The target was a DUF1800 domain-containing protein from a Flavobacteriales bacterium, and the binder was a 66-residue minibinder. All structures and binding effects described here were computed, and none was measured.

Target sequence: MALIVLLLVAPGCRPEPDVSFELQGLEVTPGFATKDRLKTNEQWVAIVHTNLFQAGMPANDLYNAARVFESIGDQSIAREVLLSNFFNQPDLDLLTREEMLEDLDAFIDETYLRFYTRFPTQAERTFVREFVLNNPGMTPELVYMSFSLSDEYRYY

Starting binder: NLDIDIFKTFFNIFTSILDVFFYDDDDDDDDDDDVEKLKEAIEKQMEKYPEGSEPYKMLEDLKDNL

Predicted structure:
Amino acid sequence: MALIVLLLVAPGCRPEPDVSFELQGLEVTPGFATKDRLKTNEQWVAIVHTNLFQAGMPANDLYNAARVFESIGDQSIAREVLLSNFFNQPDLDLLTREEMLEDLDAFIDETYLRFYTRFPTQAERTFVREFVLNNPGMTPELVYMSFSLSDEYRYY
Amino acid sequence: NLDIDIFKTFFNIFTSILDVFFYDDDDDDDDDDDVEKLKEAIEKQMEKYPEGSEPYKMLEDLKDNL
Repeated sequence: MALIVLLLVAPGCRPEPDVSFELQGLEVTPGFATKDRLKTNEQWVAIVHTNLFQAGMPANDLYNAARVFESIGDQSIAREVLLSNFFNQPDLDLLTREEMLEDLDAFIDETYLRFYTRFPTQAERTFVREFVLNNPGMTPELVYMSFSLSDEYRYY
Repeated sequence: NLDIDIFKTFFNIFTSILDVFFYDDDDDDDDDDDVEKLKEAIEKQMEKYPEGSEPYKMLEDLKDNL
């Protein structure tokens, strides 16, 4: 985050004649922008925890999560069980639906950036906006659960 | 419980349509067909539910608002 902000803030004298070209090196490694590698189960659970809690997952909890994947077998069910545990944690701080609706387009953009590391297309924004507005039961929790379980999120 | 079934149904619909955008090769900027692809995806979901059911009505309203 901070590195990306620095790149964005310096455009006035953007590519300063800087050497290692350290900004250039950073710009050349866009691995997370290509979405072409499947997350392992441990990667998925650690990353979704960070996206929800803004904090790293304790090693013992990561070990226990791996055991859930071994115990259940069906990976889709295992991911749902783990997400249900996360959303029941008392330190999870989610918006209410009312807060989400105060600036729904901002919520949509932040959700795409958080989970997919990109902005939505116009069609995607329209779909999510209209779906949320037409469905009073769509809470920020359910939106985050949907993105966490989506096929795109399974990739880097 | 009806409320749980309805929310699970809408959750599944939402997630299914999100994945349509991911598998579309032109998710960059091919805008002229994107709305039609969305409508087609919605119509496929509508086929799964009886006409007059709540999921069917929700999907029909969603399609009409595009």

The binder's first helix lay along a largely helical target surface. At its center, binder Phe14 sat among target Phe127, Val128, Phe131, Met138, Ser146 and Phe147. Binder Ile17, Leu18 and Phe21 also leaned on Phe127, as did Leu38 and Leu62 from the second and third helices. At the edges, binder Lys8 formed a salt bridge with target Glu80, and binder Asp19 and Tyr23 hydrogen-bonded to target Asp151. Each design below carried replacements in the template, the best binder up to that point.

## Design 1

Ile17→Leu/Phe22→His/Asp34→Gly had a strongly negative predicted effect. Ile17 had touched target Phe127, Phe22 target Asp151, Glu152 and Tyr155, and Asp34 target Ala123. The variant could not be placed reliably on the target, so contacts could not explain the result.

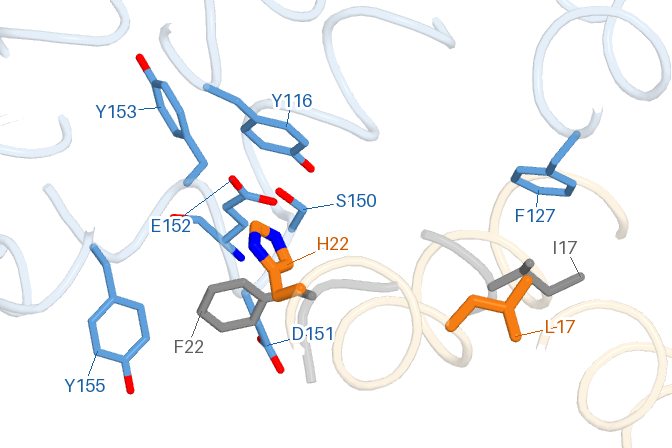
Phe22→His and Ile17→Leu, overlaid on the earlier pose near target Phe127, Asp151, Glu152 and Tyr155, with old side chains gray, new ones orange and target residues blue. These views use one predicted model apiece and draw its polar contacts as dashes; the text counts only contacts that most of the models share.

## Design 2

For Leu18→Tyr/Asp19→Ser/Phe21→Ser, the predicted effect was strongly negative. No dependable pose emerged. Leu18 had rested against target Phe127 and Phe147, Phe21 against target Ala123, Glu124 and Phe127, and Asp19 against target Asp151. Adding hydroxyl groups to a mostly nonpolar contact may have been costly.

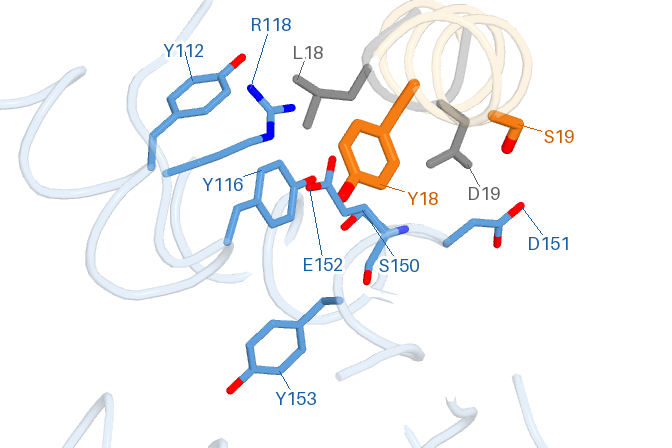
Leu18→Tyr and Asp19→Ser, overlaid on the earlier pose near target Tyr112, Tyr116 and Asp151.

## Design 3

Phe10→His/Leu18→Ile/Asp34→Met gave a large negative predicted effect, with the pose unresolved. Phe10 had only grazed target Phe131 and Asn135. Isoleucine branches closer to the backbone than leucine and may have fitted poorly against target Phe127 and Phe147, though its effect was not isolated.

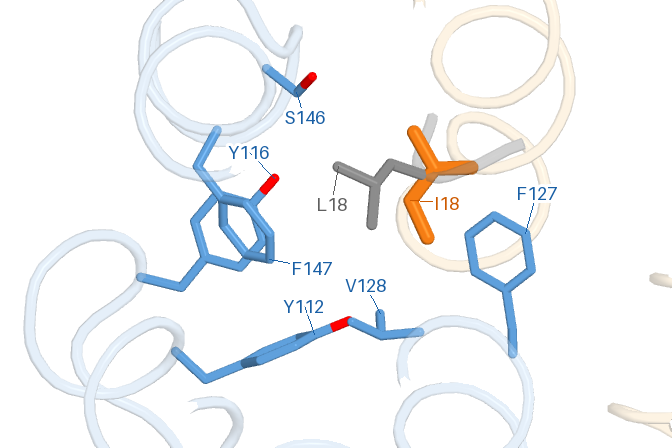
Leu18→Ile, overlaid on the earlier pose near target Phe127 and Phe147.

## Design 4

The predicted effect of Phe22→Trp/Asp34→Gly was positive. Trp22 kept target Asp151 and Glu152 and reached target Lys35 in place of Tyr155, while Gly34 only brushed target Ala123. Binder Lys37, Leu38 and Leu66 gained contacts with target Ala123, Thr126 and Glu130, respectively, although binder Met58 left target Phe131. The broader ring, a more flexible loop or both may have helped. This became the template.

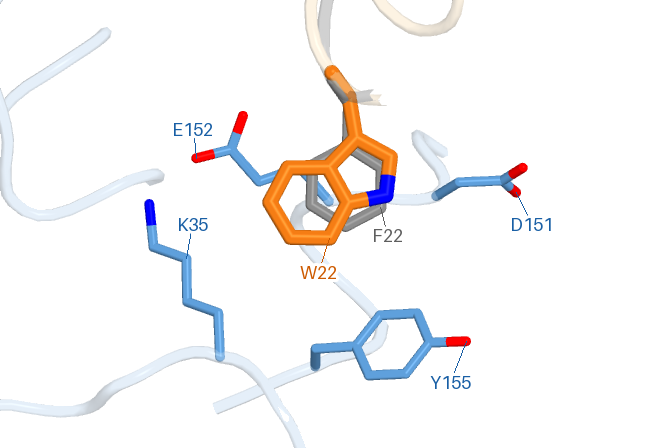
Phe22→Trp with target Lys35, Asp151, Glu152 and Tyr155.

## Design 5

With Phe10→Trp/Leu18→Ala/Lys37→Gly, the predicted effect was strongly negative. Phe10 had met target Asn135, Leu18 target Phe127, Ser146 and Phe147, and Lys37 target Ala123. The new pose was uncertain, but alanine probably left a gap, and glycine tends to weaken helices.

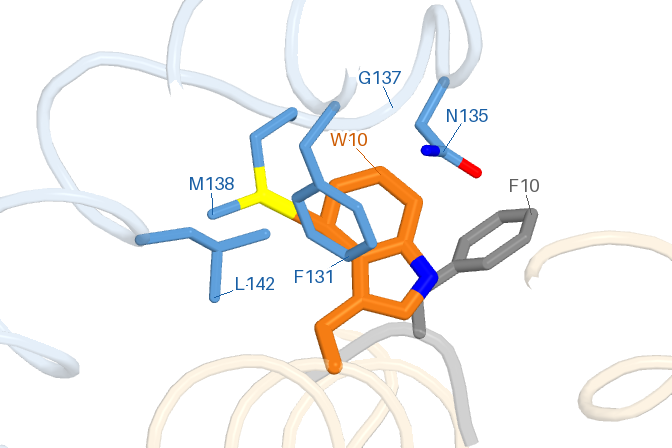
Phe10→Trp near target Phe131, Asn135, Met138 and Leu142.

## Design 6

Thr15→Val/Asn65→Ser had an essentially neutral predicted effect. Val15 traded threonine's hydrogen bond to target Ser146 for simple packing, while Ser65 formed a hydrogen bond to target Asn134. Binder Lys8 lost its salt bridge. Gains and losses may have canceled, and the template stayed unchanged.

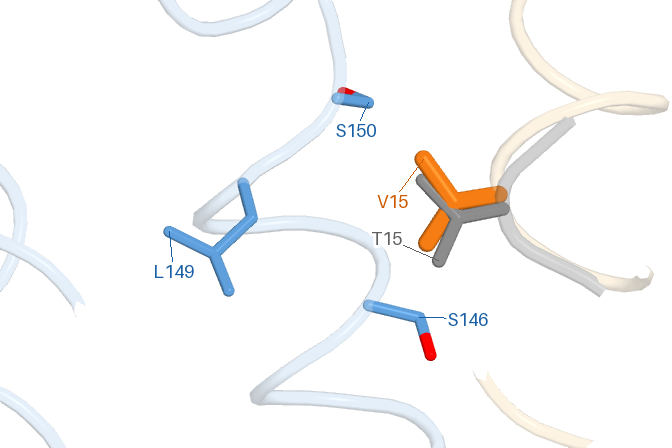
Thr15→Val beside target Ser146, Leu149 and Ser150.

## Design 7

A strongly negative predicted effect followed Phe7→Tyr/Leu18→Tyr/Phe21→Leu. Phe7 had lain on target Leu142, and the other two on target Phe127. Like every earlier design that replaced Leu18, this one lacked a credible pose, suggesting that the site favored leucine's particular shape.

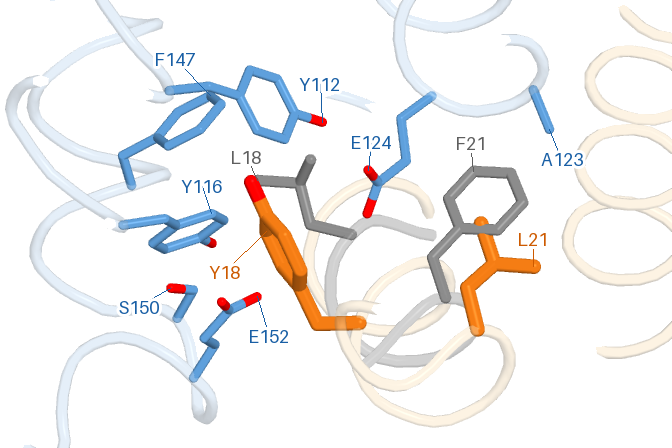
Leu18→Tyr and Phe21→Leu, overlaid on the earlier pose near target Ala123, Glu124 and Phe147.

## Design 8

Phe7→Arg/Phe11→Lys/Thr15→Val produced a positive predicted effect. Arg7 kept target Leu142 and added a salt bridge to target Glu141. Lys11 gave up target Met145 and Ser146, kept Leu149 and took over the Glu80 bridge from binder Lys8. Val15 rested on target Ser146 and Leu149. Long basic side chains plausibly suited this edge because their stems cover nonpolar surface while their tips reach acids. All three were carried forward.

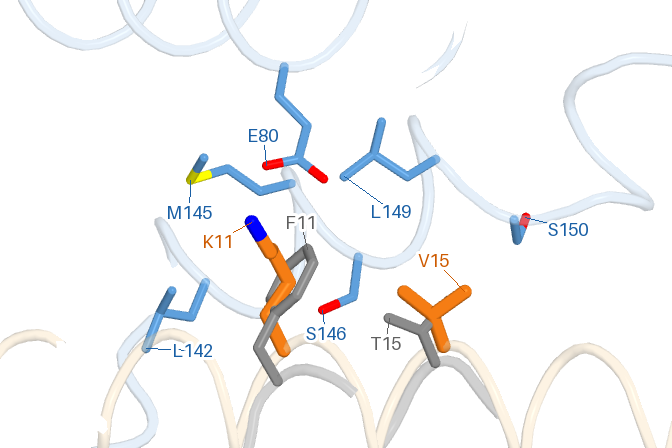
Phe11→Lys and Thr15→Val with target Glu80, Ser146 and Leu149.

## Design 9

For Phe10→Leu/Ile13→Val/Phe21→Leu, the predicted effect was positive. Each smaller side chain kept its partners: target Phe131, Asn135, Gly137, Met138 and Leu142 for Leu10, target Phe131 for Val13, and target Ala123, Glu124 and Phe127 for Leu21. Binder Phe14 gained target Val143 and Lys11 gained target Leu142, while Val15 and Leu18 slipped off target Leu149 and Ser150. Less bulk may have let the helix seat better. This became the template.

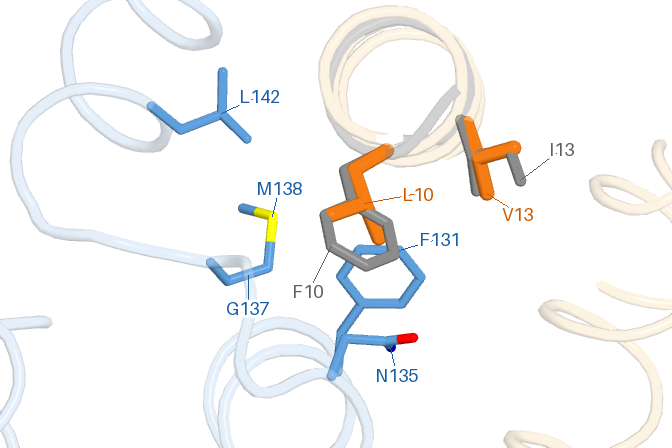
Phe10→Leu and Ile13→Val with target Phe131, Asn135, Met138 and Leu142.

## Design 10

Ile17→Gly/Asn65→Ala had a large negative predicted effect. Gly17 scarcely reached target Phe127, and Ala65 could not keep asparagine's hydrogen bond to target Asn134. Binder Leu18 also left Phe127, and binder Asp33 lost its backbone hydrogen bond to target Thr126, suggesting wider loosening.

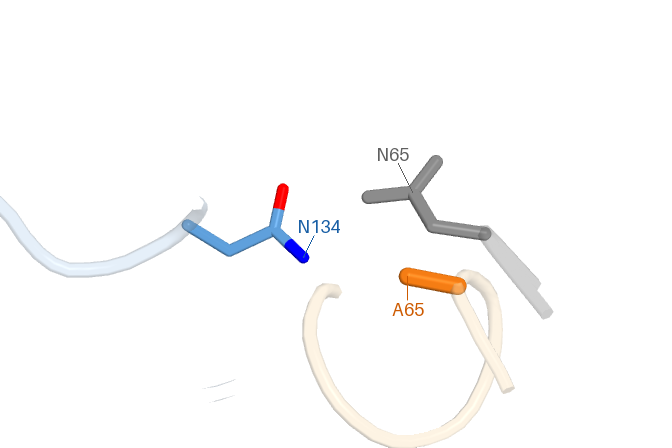
Asn65→Ala beside target Asn134.

## Design 11

The predicted effect of Asp31→Pro/Leu62→Ile was strongly negative. Pro31 lost a marginal contact with target Gln122. Leu62 had spanned target Phe127, Glu130 and Phe131, but Ile62 held only Phe131. Binder Phe14 and Ile17 also left Phe127, so the altered branching may have disturbed the shared packing.

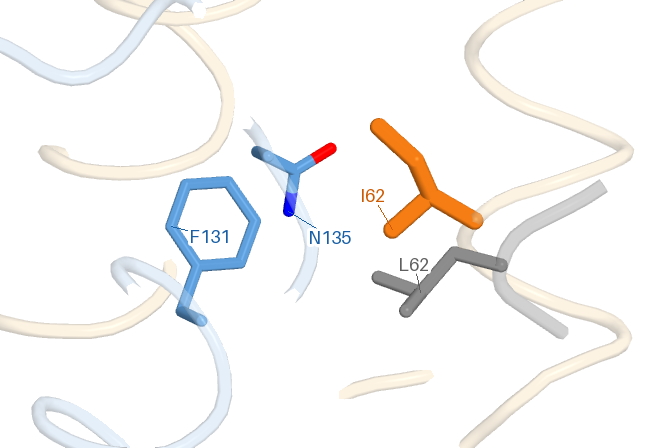
Leu62→Ile near target Phe131 and Asn135, with the old binder overlaid on the new pose.

## Design 12

Ile17→Ala/Glu36→Tyr/Asp61→Glu gave a strongly negative predicted effect. Ala17 still touched target Phe127, but binder Leu18 no longer did. Position 36 stayed clear of the target, and Glu61 lost a faint contact with target Asn134. Alanine may have been too small to support the surrounding packing.

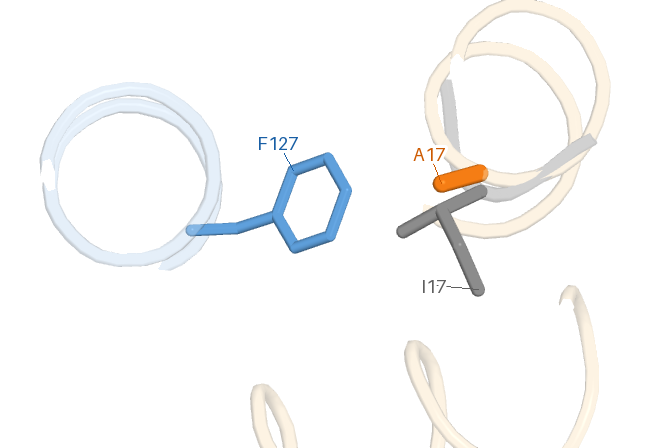
Ile17→Ala beside target Phe127.

## Design 13

With Ile17→Gly/Asp31→Pro/Asn65→Ala came a large negative predicted effect. The binder shifted, with Gly17 hardly touching target Phe127, Pro31 making no lasting contact and the hydrogen bond to target Asn134 gone. Binder Asp33, Lys37 and Leu38 lost contacts at target Ala123 and Thr126, possibly a consequence of the gap at position 17.

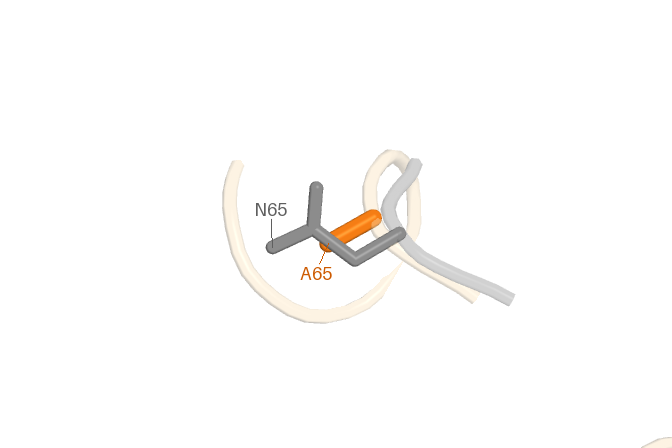
Asn65→Ala, with the old binder overlaid on the new pose and no target residue close enough to draw.

## Design 14

For Asp31→Pro/Leu38→Ile/Leu62→Ile, the predicted effect was strongly negative. The pose moved. Ile38 kept target Phe127 but lost Thr126, Ile62 merely skimmed target Phe131 and Asn135, and Pro31 grazed Phe127. Binder Phe14 and Ile17 again left that ring, suggesting that isoleucine was a poor substitute in the supporting helices.

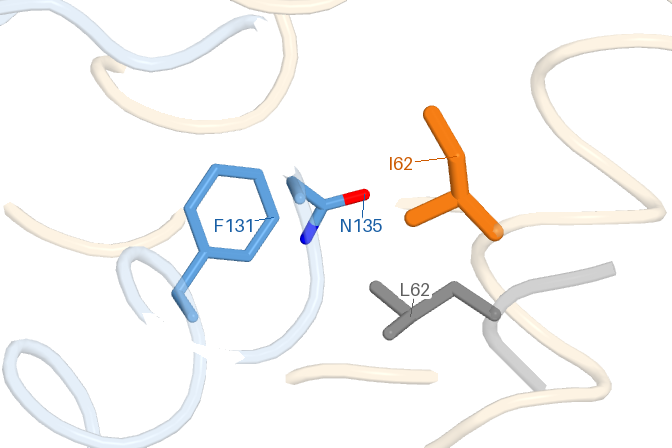
Leu62→Ile near target Phe131 and Asn135, with the old binder overlaid on the new pose.

## Design 15

Ile17→Gly/Asp31→Pro had a strongly negative predicted effect. Gly17 largely withdrew from target Phe127, Pro31 brushed target Thr126, and binder Asp33 and Lys37 lost their target contacts. Asn65 was retained here, so its removal was not needed for the decline seen with Gly17.

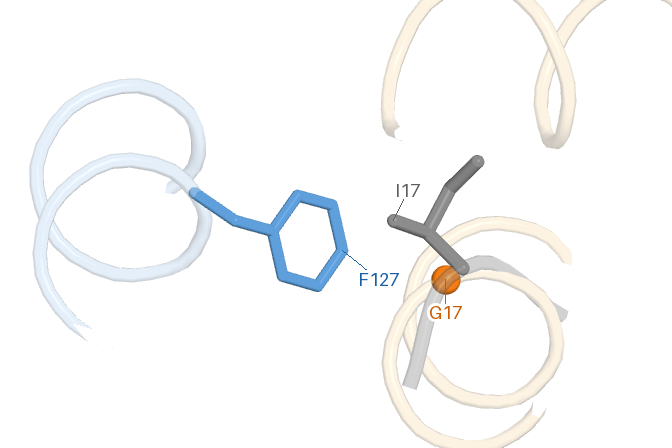
Ile17→Gly beside target Phe127.

## Design 16

The predicted effect of Asp28→Leu/Asp31→Pro/Leu62→Ile was large and negative. Neither loop replacement held the target. Ile62 retained only target Phe131, and binder Phe14 and Ile17 lost target Phe127, as in both earlier Ile62 designs.

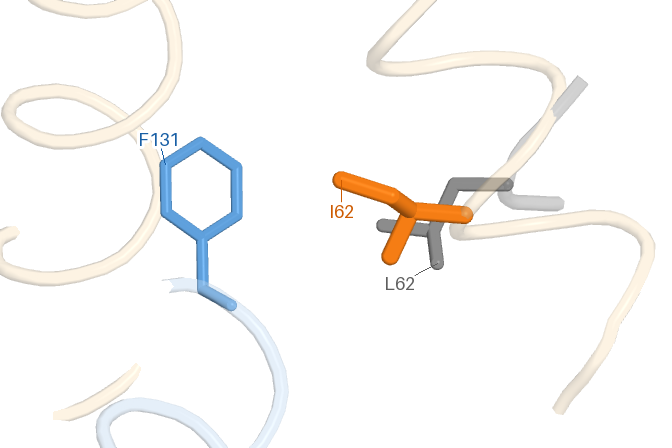
Leu62→Ile beside target Phe131, with the old binder overlaid on the new pose.

## Design 17

Asp28→Leu/Asp31→Pro/Lys37→Val had a roughly neutral predicted effect. Leu28 picked up target Thr121, Pro31 stayed at the fringe of target Gln122, and Val37 kept lysine's contact with target Ala123. Pro31 thus seemed tolerable, pointing to its companion replacements in the earlier losses. The template was retained.

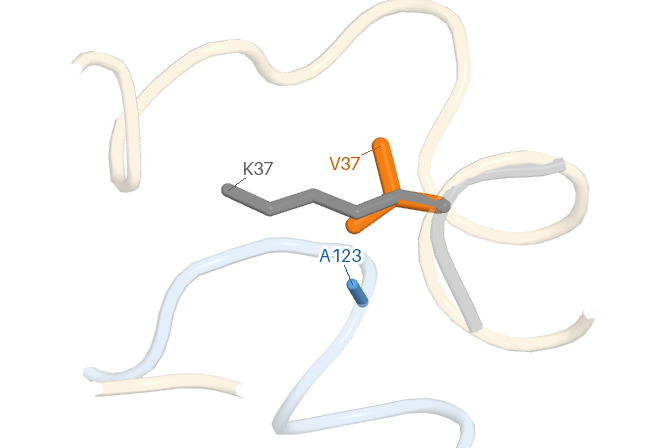
Lys37→Val beside target Ala123.

## Design 18

Ile17→Gly/Leu38→Ile produced a strongly negative predicted effect. Gly17 made little contact with target Phe127, Ile38 lost target Thr126, and binder Leu18 left Phe127. As with every smaller residue at position 17, binder Asp33 lost its hydrogen bond, suggesting that isoleucine's bulk also steadied the loop.

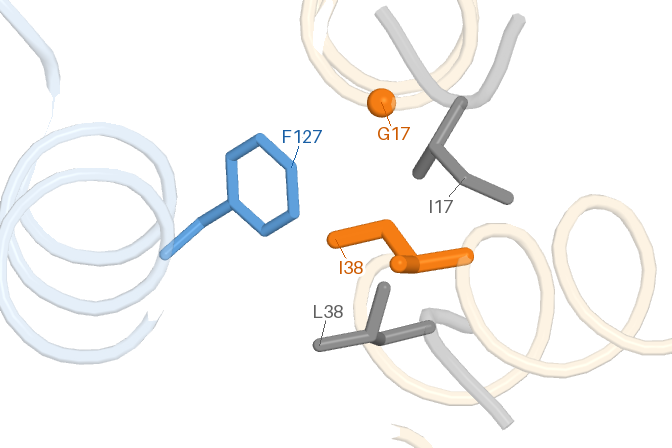
Leu38→Ile and Ile17→Gly beside target Phe127, with the old binder overlaid on the new pose.

## What the predictions favored

Design 9 was the best overall, with a confidently modelled interface and far better predicted binding than the start. It combined the replacements of designs 4, 8 and 9.

Final binder: NLDIDIRKTLKNVFVSILDVLWYDDDDDDDDDDGVEKLKEAIEKQMEKYPEGSEPYKMLEDLKDNL

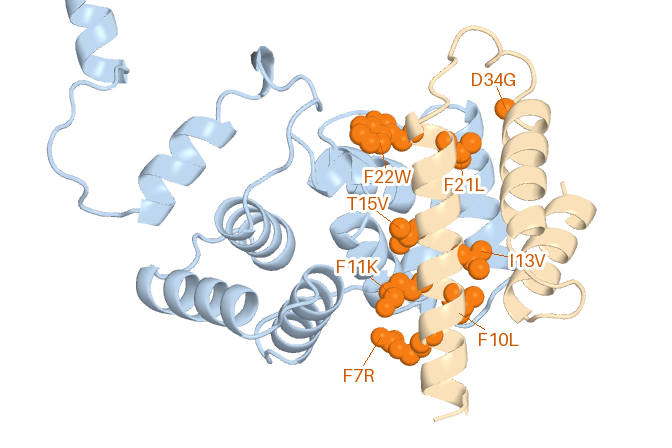
The final complex, with the target pale blue, the binder pale orange and side chains that differ from the start as orange spheres.

The predictions favored a close-fitting nonpolar center around target Phe127, Phe131 and Phe147, built from binder Phe14, Ile17, Leu18, Leu38 and Leu62. Beside it, they favored moderate aliphatic side chains in Leu10, Val13 and Leu21. At one end, long basic residues at binder positions 7 and 11 matched target Glu141 and Glu80. At the other, binder Trp22 covered target Lys35, Asp151, Glu152 and Tyr155, while binder Asp19 and Tyr23 hydrogen-bonded to Asp151. Binder positions 28, 31 and 37 appeared more permissive.

Although no replacement was tested alone, the predictions argued against shrinking binder Ile17, replacing Leu18, or putting isoleucine at position 62 and perhaps 38. Even a swap between leucine and isoleucine appeared risky next to target Phe127.